Biochemist: A tyrosine sits in a strand with its backbone open to pairing, at the centre of this site on the Cys-tRNA(Pro)/Cys-tRNA(Cys) deacylase from Chloroflexota. The binder is a 72-residue minibinder.

Target: MADREKKLNSMRLLEAQEVAYEVFTYDDSITDGVGAAKAMGFEPAQVYKTLAVQLKGNEFALVMIASDRTLDLKRFARAIGLKKASMPTKRGAETATGLKSGGIGALALAHKRWGVYLDEAAKTHDAILVNAGQRGINLKVNVDDLVRVLNAKVIAVTDPPPAADAATDE

Starting design: MIRRVRLVITRRVRGRRVVVTPTVTLNLDDPGQVTRAYLKTEDGDFVSVEIRARREGDDIRFTVRIELLRRR

Modelled complex:
């Protein structure tokens, strides 16, 4: 199990902005958001995955959605005034972000100066969990504080997940 | 088995009463859990909190470290 004692850049950003956070960890062999949520004892709807979305050329945006939801790319593209947006390959996302899959977090990518978007479903929570920028480490942060720190734009880009007995996602 | 527990932690620091209420996730099958938090006190100060939980027989022992980081 990885050493969780070091203070990450995501944590330094939150502290510099005087934003409280709680650290939750999980076995870093887990790479999917639903699995991470279960390991930490949270509902998948409260644990957010960060997707790197390719806009045009080498331009990316970061989109945060609940771990049990799927990004509607057409709705996202329309909401930001583009004809089209696409998901990179796993390797493409890792190359663009410099982070491993399962460890992509917007708080660790502030230096990229990419647009940051948060799915509207997050506003139903007081706080959500997001990756700290390292597989196995999540931060629970107040949603309004998170939006402010990231200068995130709140948009509606997912639908609710299907009923539990039909859970066959990712 | 995973349980979520809210702790009320009270300390006196330089004559001030510091109260924080972190949430700890316990895996009762893996007792070496550590919870960390960066929390704001009522007086506007920030504290770093480290909570270790260990199963000891039928009990769970909590060890808590609190460090006052900033005064306003």
């Amino acid at each position: 199990m990885a050493d969780r004692e070091k203070k990450l850049n995501s944590m330094r950003l939150l502290e510099a902005q005087e934003v409280a956070y709680e650290v939750f960890t999980y076995d870093d062999s887990i790479t999917d958001g639903v699995g991470a949520a279960k390991a930490m004892g949270f509902e998948p709807a409260q644990v957010y995955k960060t997707l790197a979305v390719q806009l045009k050329g080498n331009e990316f945006a970061l989109v945060m959605i609940a771990s049990d939801r799927t990004l509607d790319l057409k709705r996202f593209a329309r909401a930001i005034g583009l004809k089209k947006a696409s998901m990179p390959t796993k390797r493409g996302a890792e190359t663009a972000t410099g982070l491993k899959s399962g460890g992509i977090g917007a708080l660790a990518l502030a230096h990229k100066r990419w647009g940051v978007y948060l799915d509207e479903a997050a506003k139903t929570h007081d706080a959500i969990l997001v990756n700290a920028g390292q597989r196995g480490i999540n931060l629970k942060v107040n949603v309004d504080d998170l939006v402010r720190v990231l200068n995130a734009k709140v948009i509606a880009v997912t639908d609710p997940p299907p009923a539990a007995d039909a859970a066959t996602d990712e | 088995m995973i349980r979520r527990v809210r702790l009320v932690i009270t300390r006196r620091v330089r004559g001030r009463r510091v109260v924080v209420t972190p949430t700890v996730t316990l895996n009762l099958d893996d007792p070496g859990q550590v919870t960390r938090a960066y929390l704001k006190t009522e007086d506007g100060d920030f504290v770093s909190v480290e909570i270790r939980a260990r199963r000891e027989g039928d009990d769970i022992r909590f060890t808590v470290r609190i460090e006052l980081l900033r005064r306003r």

How do they meet?

Structural biologist: The binder's fourth strand pairs with the target's, R36 to target V23 and Y38 to that tyrosine, Y21. Nearby, binder R4 and T25 reach the target's M40 to F42 stretch. All structures and outcomes here are computed predictions, and no binding has been measured.

Biochemist: What happens in the first round, with R4T and F46H?

Structural biologist: The pair underperforms badly in silico. Binder R4 had hydrogen-bonded to the backbone of target G41 and rested against F42, while binder F46 lay on target E18. Threonine lacks arginine's reach and histidine is more polar than phenylalanine, but with no reliable placement for the variant, neither can be singled out.

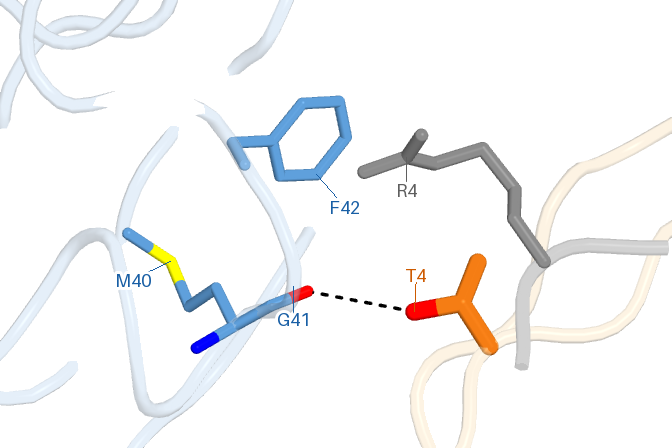
R4T beside target M40, G41 and F42, with the old side chain gray, the new one orange and target residues blue. The close-ups each come from a single predicted structure, whose polar contacts are dashed; the text follows the consensus of the predictions, so the two can differ.

Biochemist: And R4S with T25E?

Structural biologist: Predicted binding is weaker. Binder S4 makes no lasting contact with the target. E25 lies against target F24 but gives up threonine's hydrogen bond to the M40 backbone. Both links to that stretch of backbone disappear, which plausibly explains the loss.

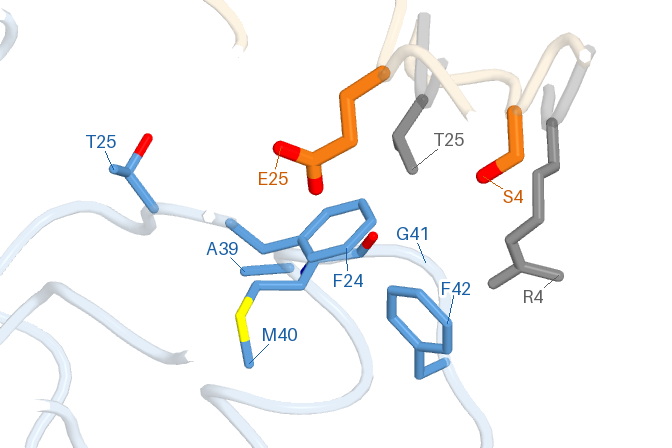
T25E and R4S near target F24, M40, G41 and F42.

Biochemist: What about T25H and R36N?

Structural biologist: They underperform the starting design in silico. Binder H25 actually adds contacts, touching target F24 and F42 and hydrogen-bonding to the M40 and G41 backbone. N36 stays paired with target V23 but no longer reaches E5. The shorter side chain may be the cost, or burying a polar histidine may be.

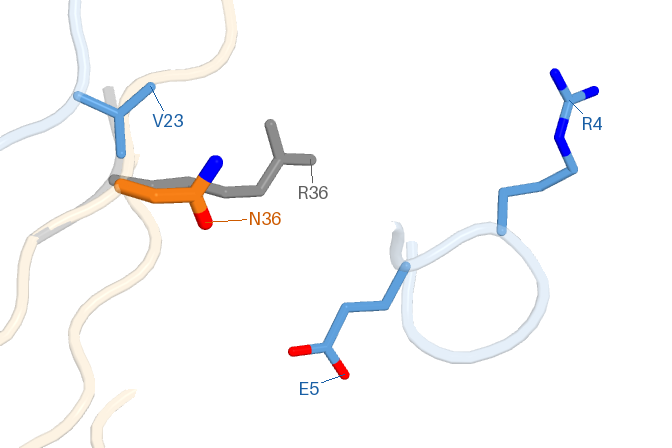
R36N with target R4, E5 and V23.

Biochemist: Suppose the fourth strand takes two tyrosines, R36Y and K40Y?

Structural biologist: Predicted binding is far weaker, and the complex has no trustworthy arrangement. Binder R36 had lain against target E5 and V23, whereas K40 only grazed target A20. Two bulky rings replacing flexible, charged chains might crowd the paired strands.

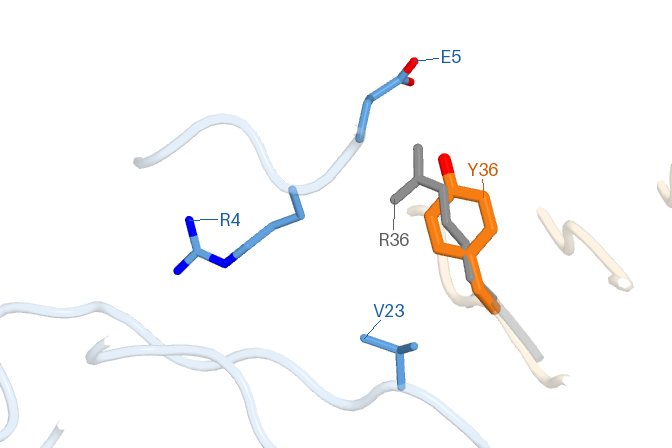
R36Y overlaid on the earlier design's pose, near target R4, E5 and V23.

Biochemist: And R36K alone?

Structural biologist: Predicted binding is essentially unchanged, so the starting design remains the current lead. Lysine keeps the backbone pairing and packing with target V23 but loses E5, suggesting that contact is dispensable. Elsewhere, binder T25 settles against target F24, and binder R4 comes near the like charge of target K140.

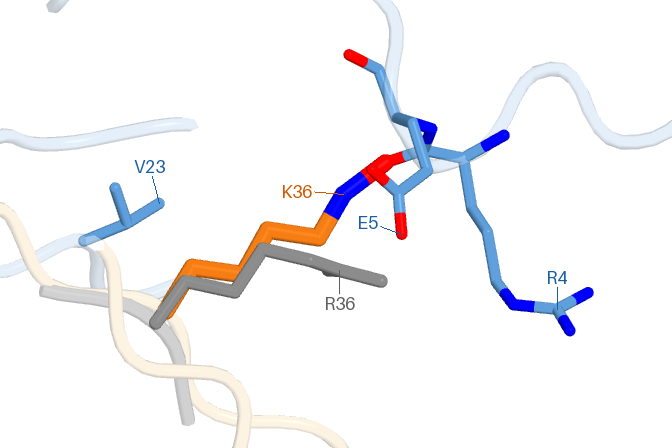
R36K beside target R4, E5 and V23.

Biochemist: How do Y38F and L39R fare?

Structural biologist: Together they underperform in silico. Binder F38 keeps the tyrosine's contacts with target E15, V19 and Y21 and adds E18, while R39, like the leucine, hardly engages the target. Binder T35 gains a hydrogen bond to the target V23 backbone, but binder R36 now presses against the positive target K7. That repulsion or the missing hydroxyl could be responsible.

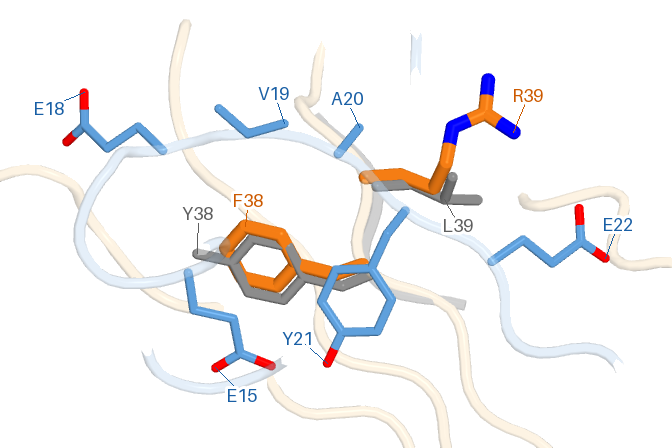
Y38F and L39R along target E15 and E18 through E22.

Biochemist: What does the round with T23I and A37L give?

Structural biologist: Much weaker predicted binding, with no dependable pose. Binder A37 had fitted against target E22, and binder T23 had brushed E22 and F24. Both substitutions put larger hydrophobic groups beside that glutamate, where there may be little room.

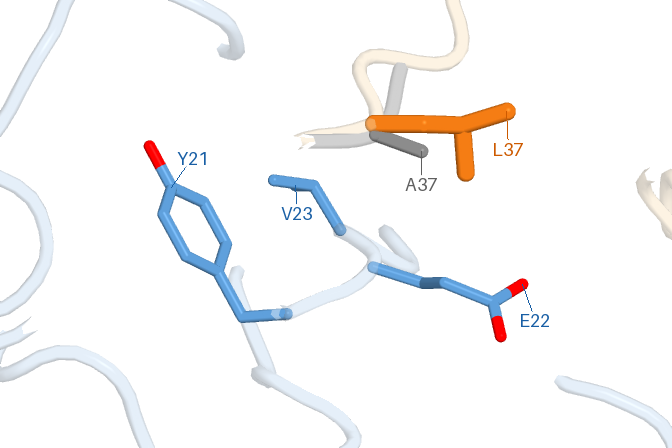
A37L facing target Y21, E22 and V23.

Biochemist: And V13L with T25V?

Structural biologist: This pair outperforms the starting design in silico and becomes the current lead. Binder V25 trades the hydrogen bond to target M40 for packing against F24 and M40. Valine has threonine's shape without its hydroxyl, which should suit these nonpolar neighbours. Position 13 makes no steady target contact before or after, so V25 is the likelier contributor, though it is not tested alone.

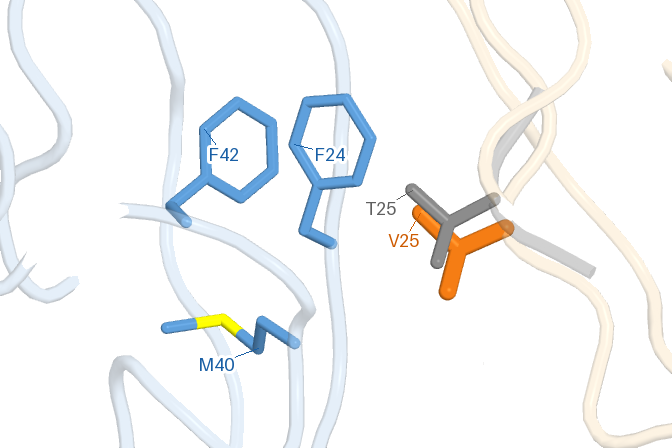
T25V among target F24, M40 and F42.

Biochemist: On that background, what about R4Y and F46I?

Structural biologist: Predicted binding falls sharply, and the binder cannot be placed with confidence. The substitutions remove the arginine that held target G41 and F42, and the ring that covered target E18 and A20. Tyrosine offers bulk but may not reproduce arginine's backbone hydrogen bond. As in the first round, positions 4 and 46 change together, so their effects stay entangled.

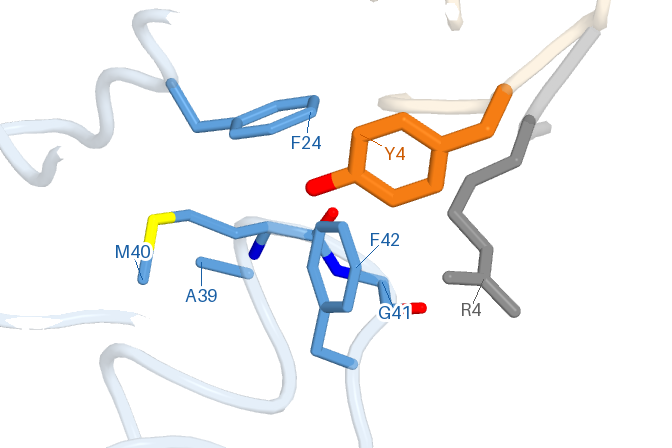
R4Y overlaid on the earlier design's pose, near target F24, M40, G41 and F42.

Biochemist: What if R36I is combined with Y38V?

Structural biologist: That underperforms the current lead by a wide margin in silico. Both binder residues keep their backbone hydrogen bonds, and I36 still touches target V23. V38 retains target E15 and Y21 but loses V19, which binder F46 now contacts. Strand pairing alone seems insufficient, and the large ring at 38 or the charge at 36 probably matters too.

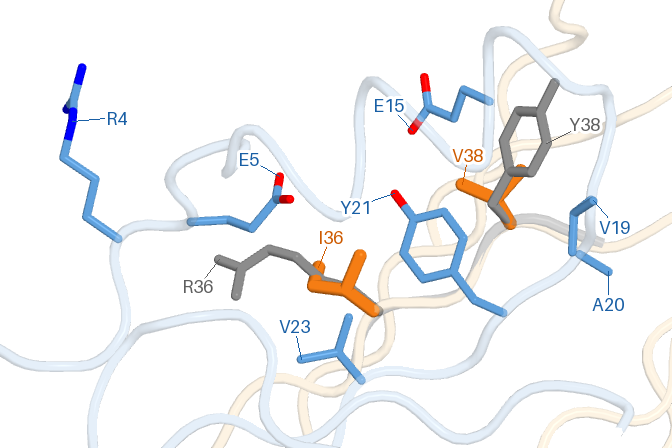
Y38V and R36I opposite target E15, V19, Y21 and V23.

Biochemist: What does S48D do in the fifth strand?

Structural biologist: It makes predicted binding stronger, and it is carried forward. The binder's serine had no steady partner, whereas aspartate forms a salt bridge with target K7. It also sits near the negative target E15, but the attraction appears to outweigh that repulsion. As a lone substitution, it can take the credit.

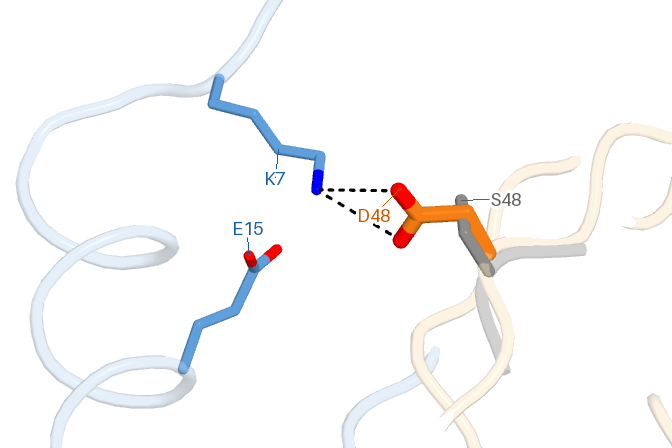
S48D with target K7 and E15.

Biochemist: How about I2L and L26V?

Structural biologist: They outperform the current lead in silico, and both are kept. Binder I2 only skimmed target A39 and G41, while leucine, branching farther from the backbone, sits against A39. Position 26 stays off the interface. Binder V25 also gains target F42, although binder F46 leaves target A20 and binder E50 nears the like-charged target E5. Closer nonpolar packing may explain the gain, with either substitution contributing.

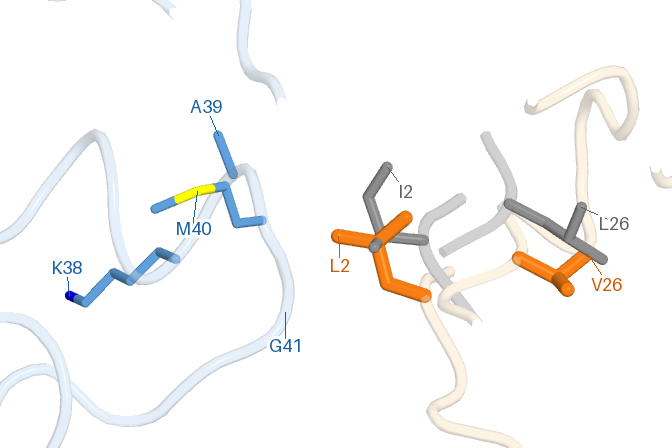
I2L and L26V, with target K38, A39, M40 and G41.

Biochemist: And V19T with V47A?

Structural biologist: Predicted binding stays about level, so the current lead stands. Neither binder position holds a steady target contact in either version. Binder F46 regains target A20, to no evident benefit.

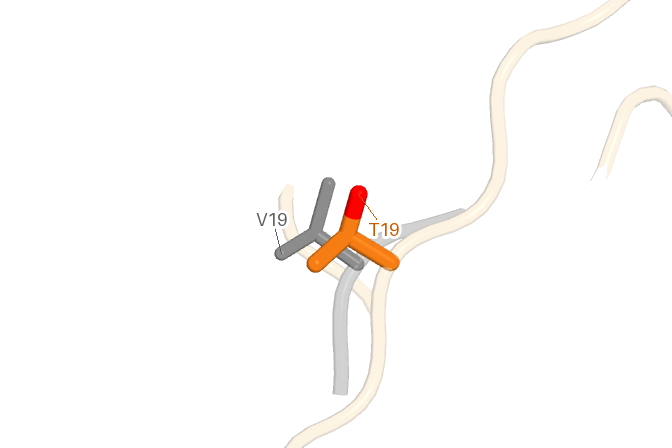
V19T, with no target residue close enough to be drawn.

Biochemist: What comes of P22Q and V64P?

Structural biologist: The variant underperforms in silico. In a binder loop, Q22 hydrogen-bonds to and rests on target E22, which the proline scarcely reached. However, binder T23 loses its backbone hydrogen bond to target E22 and its contact with F24, and binder V25 loses target F42. P64 is away from the interface, but a proline could disturb the sixth strand.

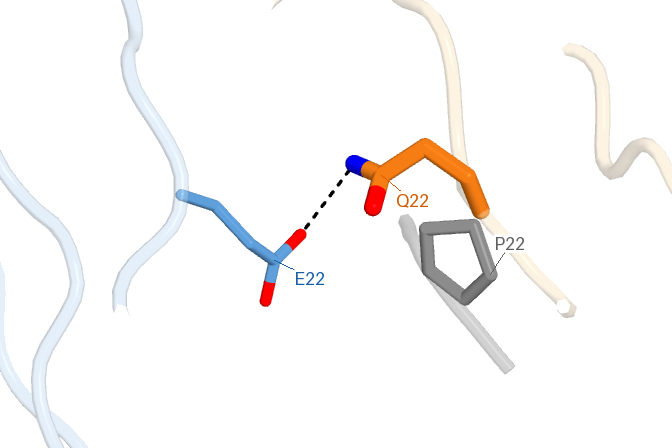
P22Q next to target E22.

Biochemist: And P22Q paired with R12E?

Structural biologist: Again predicted binding is weaker. Binder position 12 has no steady target contact with either charge. Q22 gains the same hydrogen bond to target E22, and binder T23 and V25 lose the same contacts. The repetition suggests that the rigid proline positions the following strand, although P22Q never appears alone.

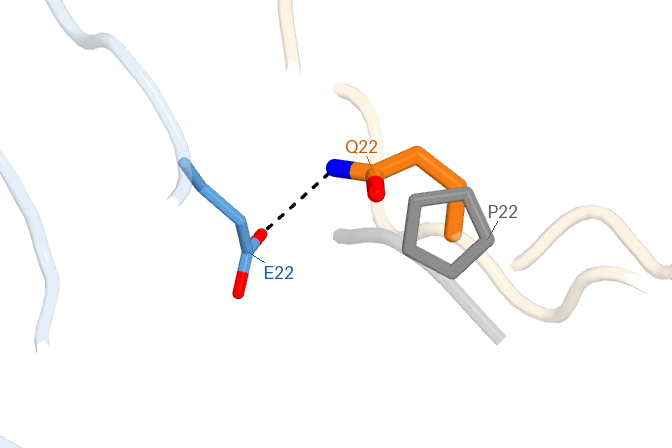
P22Q beside target E22, in the variant that also carries R12E.

Biochemist: Which design is best overall?

Structural biologist: The one carrying I2L, V13L, T25V, L26V and S48D. Its predicted binding is far stronger than the starting design's, and its interface is modelled with confidence.

Final design: MLRRVRLVITRRLRGRRVVVTPTVVVNLDDPGQVTRAYLKTEDGDFVDVEIRARREGDDIRFTVRIELLRRR

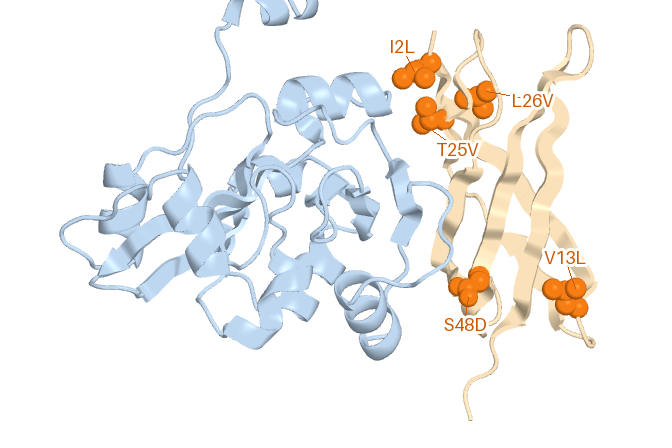
The whole final complex, with the target pale blue, the binder pale orange and side chains that differ from the start as orange spheres.

Biochemist: So what does this target want from a binder?

Structural biologist: The predictions favor a strand paired with target Y21 and V23. Along it, they favor a long, positive side chain at binder 36, either arginine or lysine, a small one at 37, and tyrosine at 38 to cover target E15, V19 and Y21.

Beside that, they favor nonpolar packing, with binder L2 on target A39 and V25 on target F24 and F42. Binder R4 reaches the target G41 backbone, and P22 appears to hold T23 against target E22 and F24. On the other flank, binder F46 lies on target E18, binder R71 forms a salt bridge with that same glutamate, and aspartate at 48 pairs with target K7.

They disfavor replacing binder R4, F46 or P22, shrinking Y38, removing the charge at 36, and crowding target E22 with larger hydrophobic groups. Those cautions all come from paired substitutions, so they are less certain than the predicted benefit of S48D.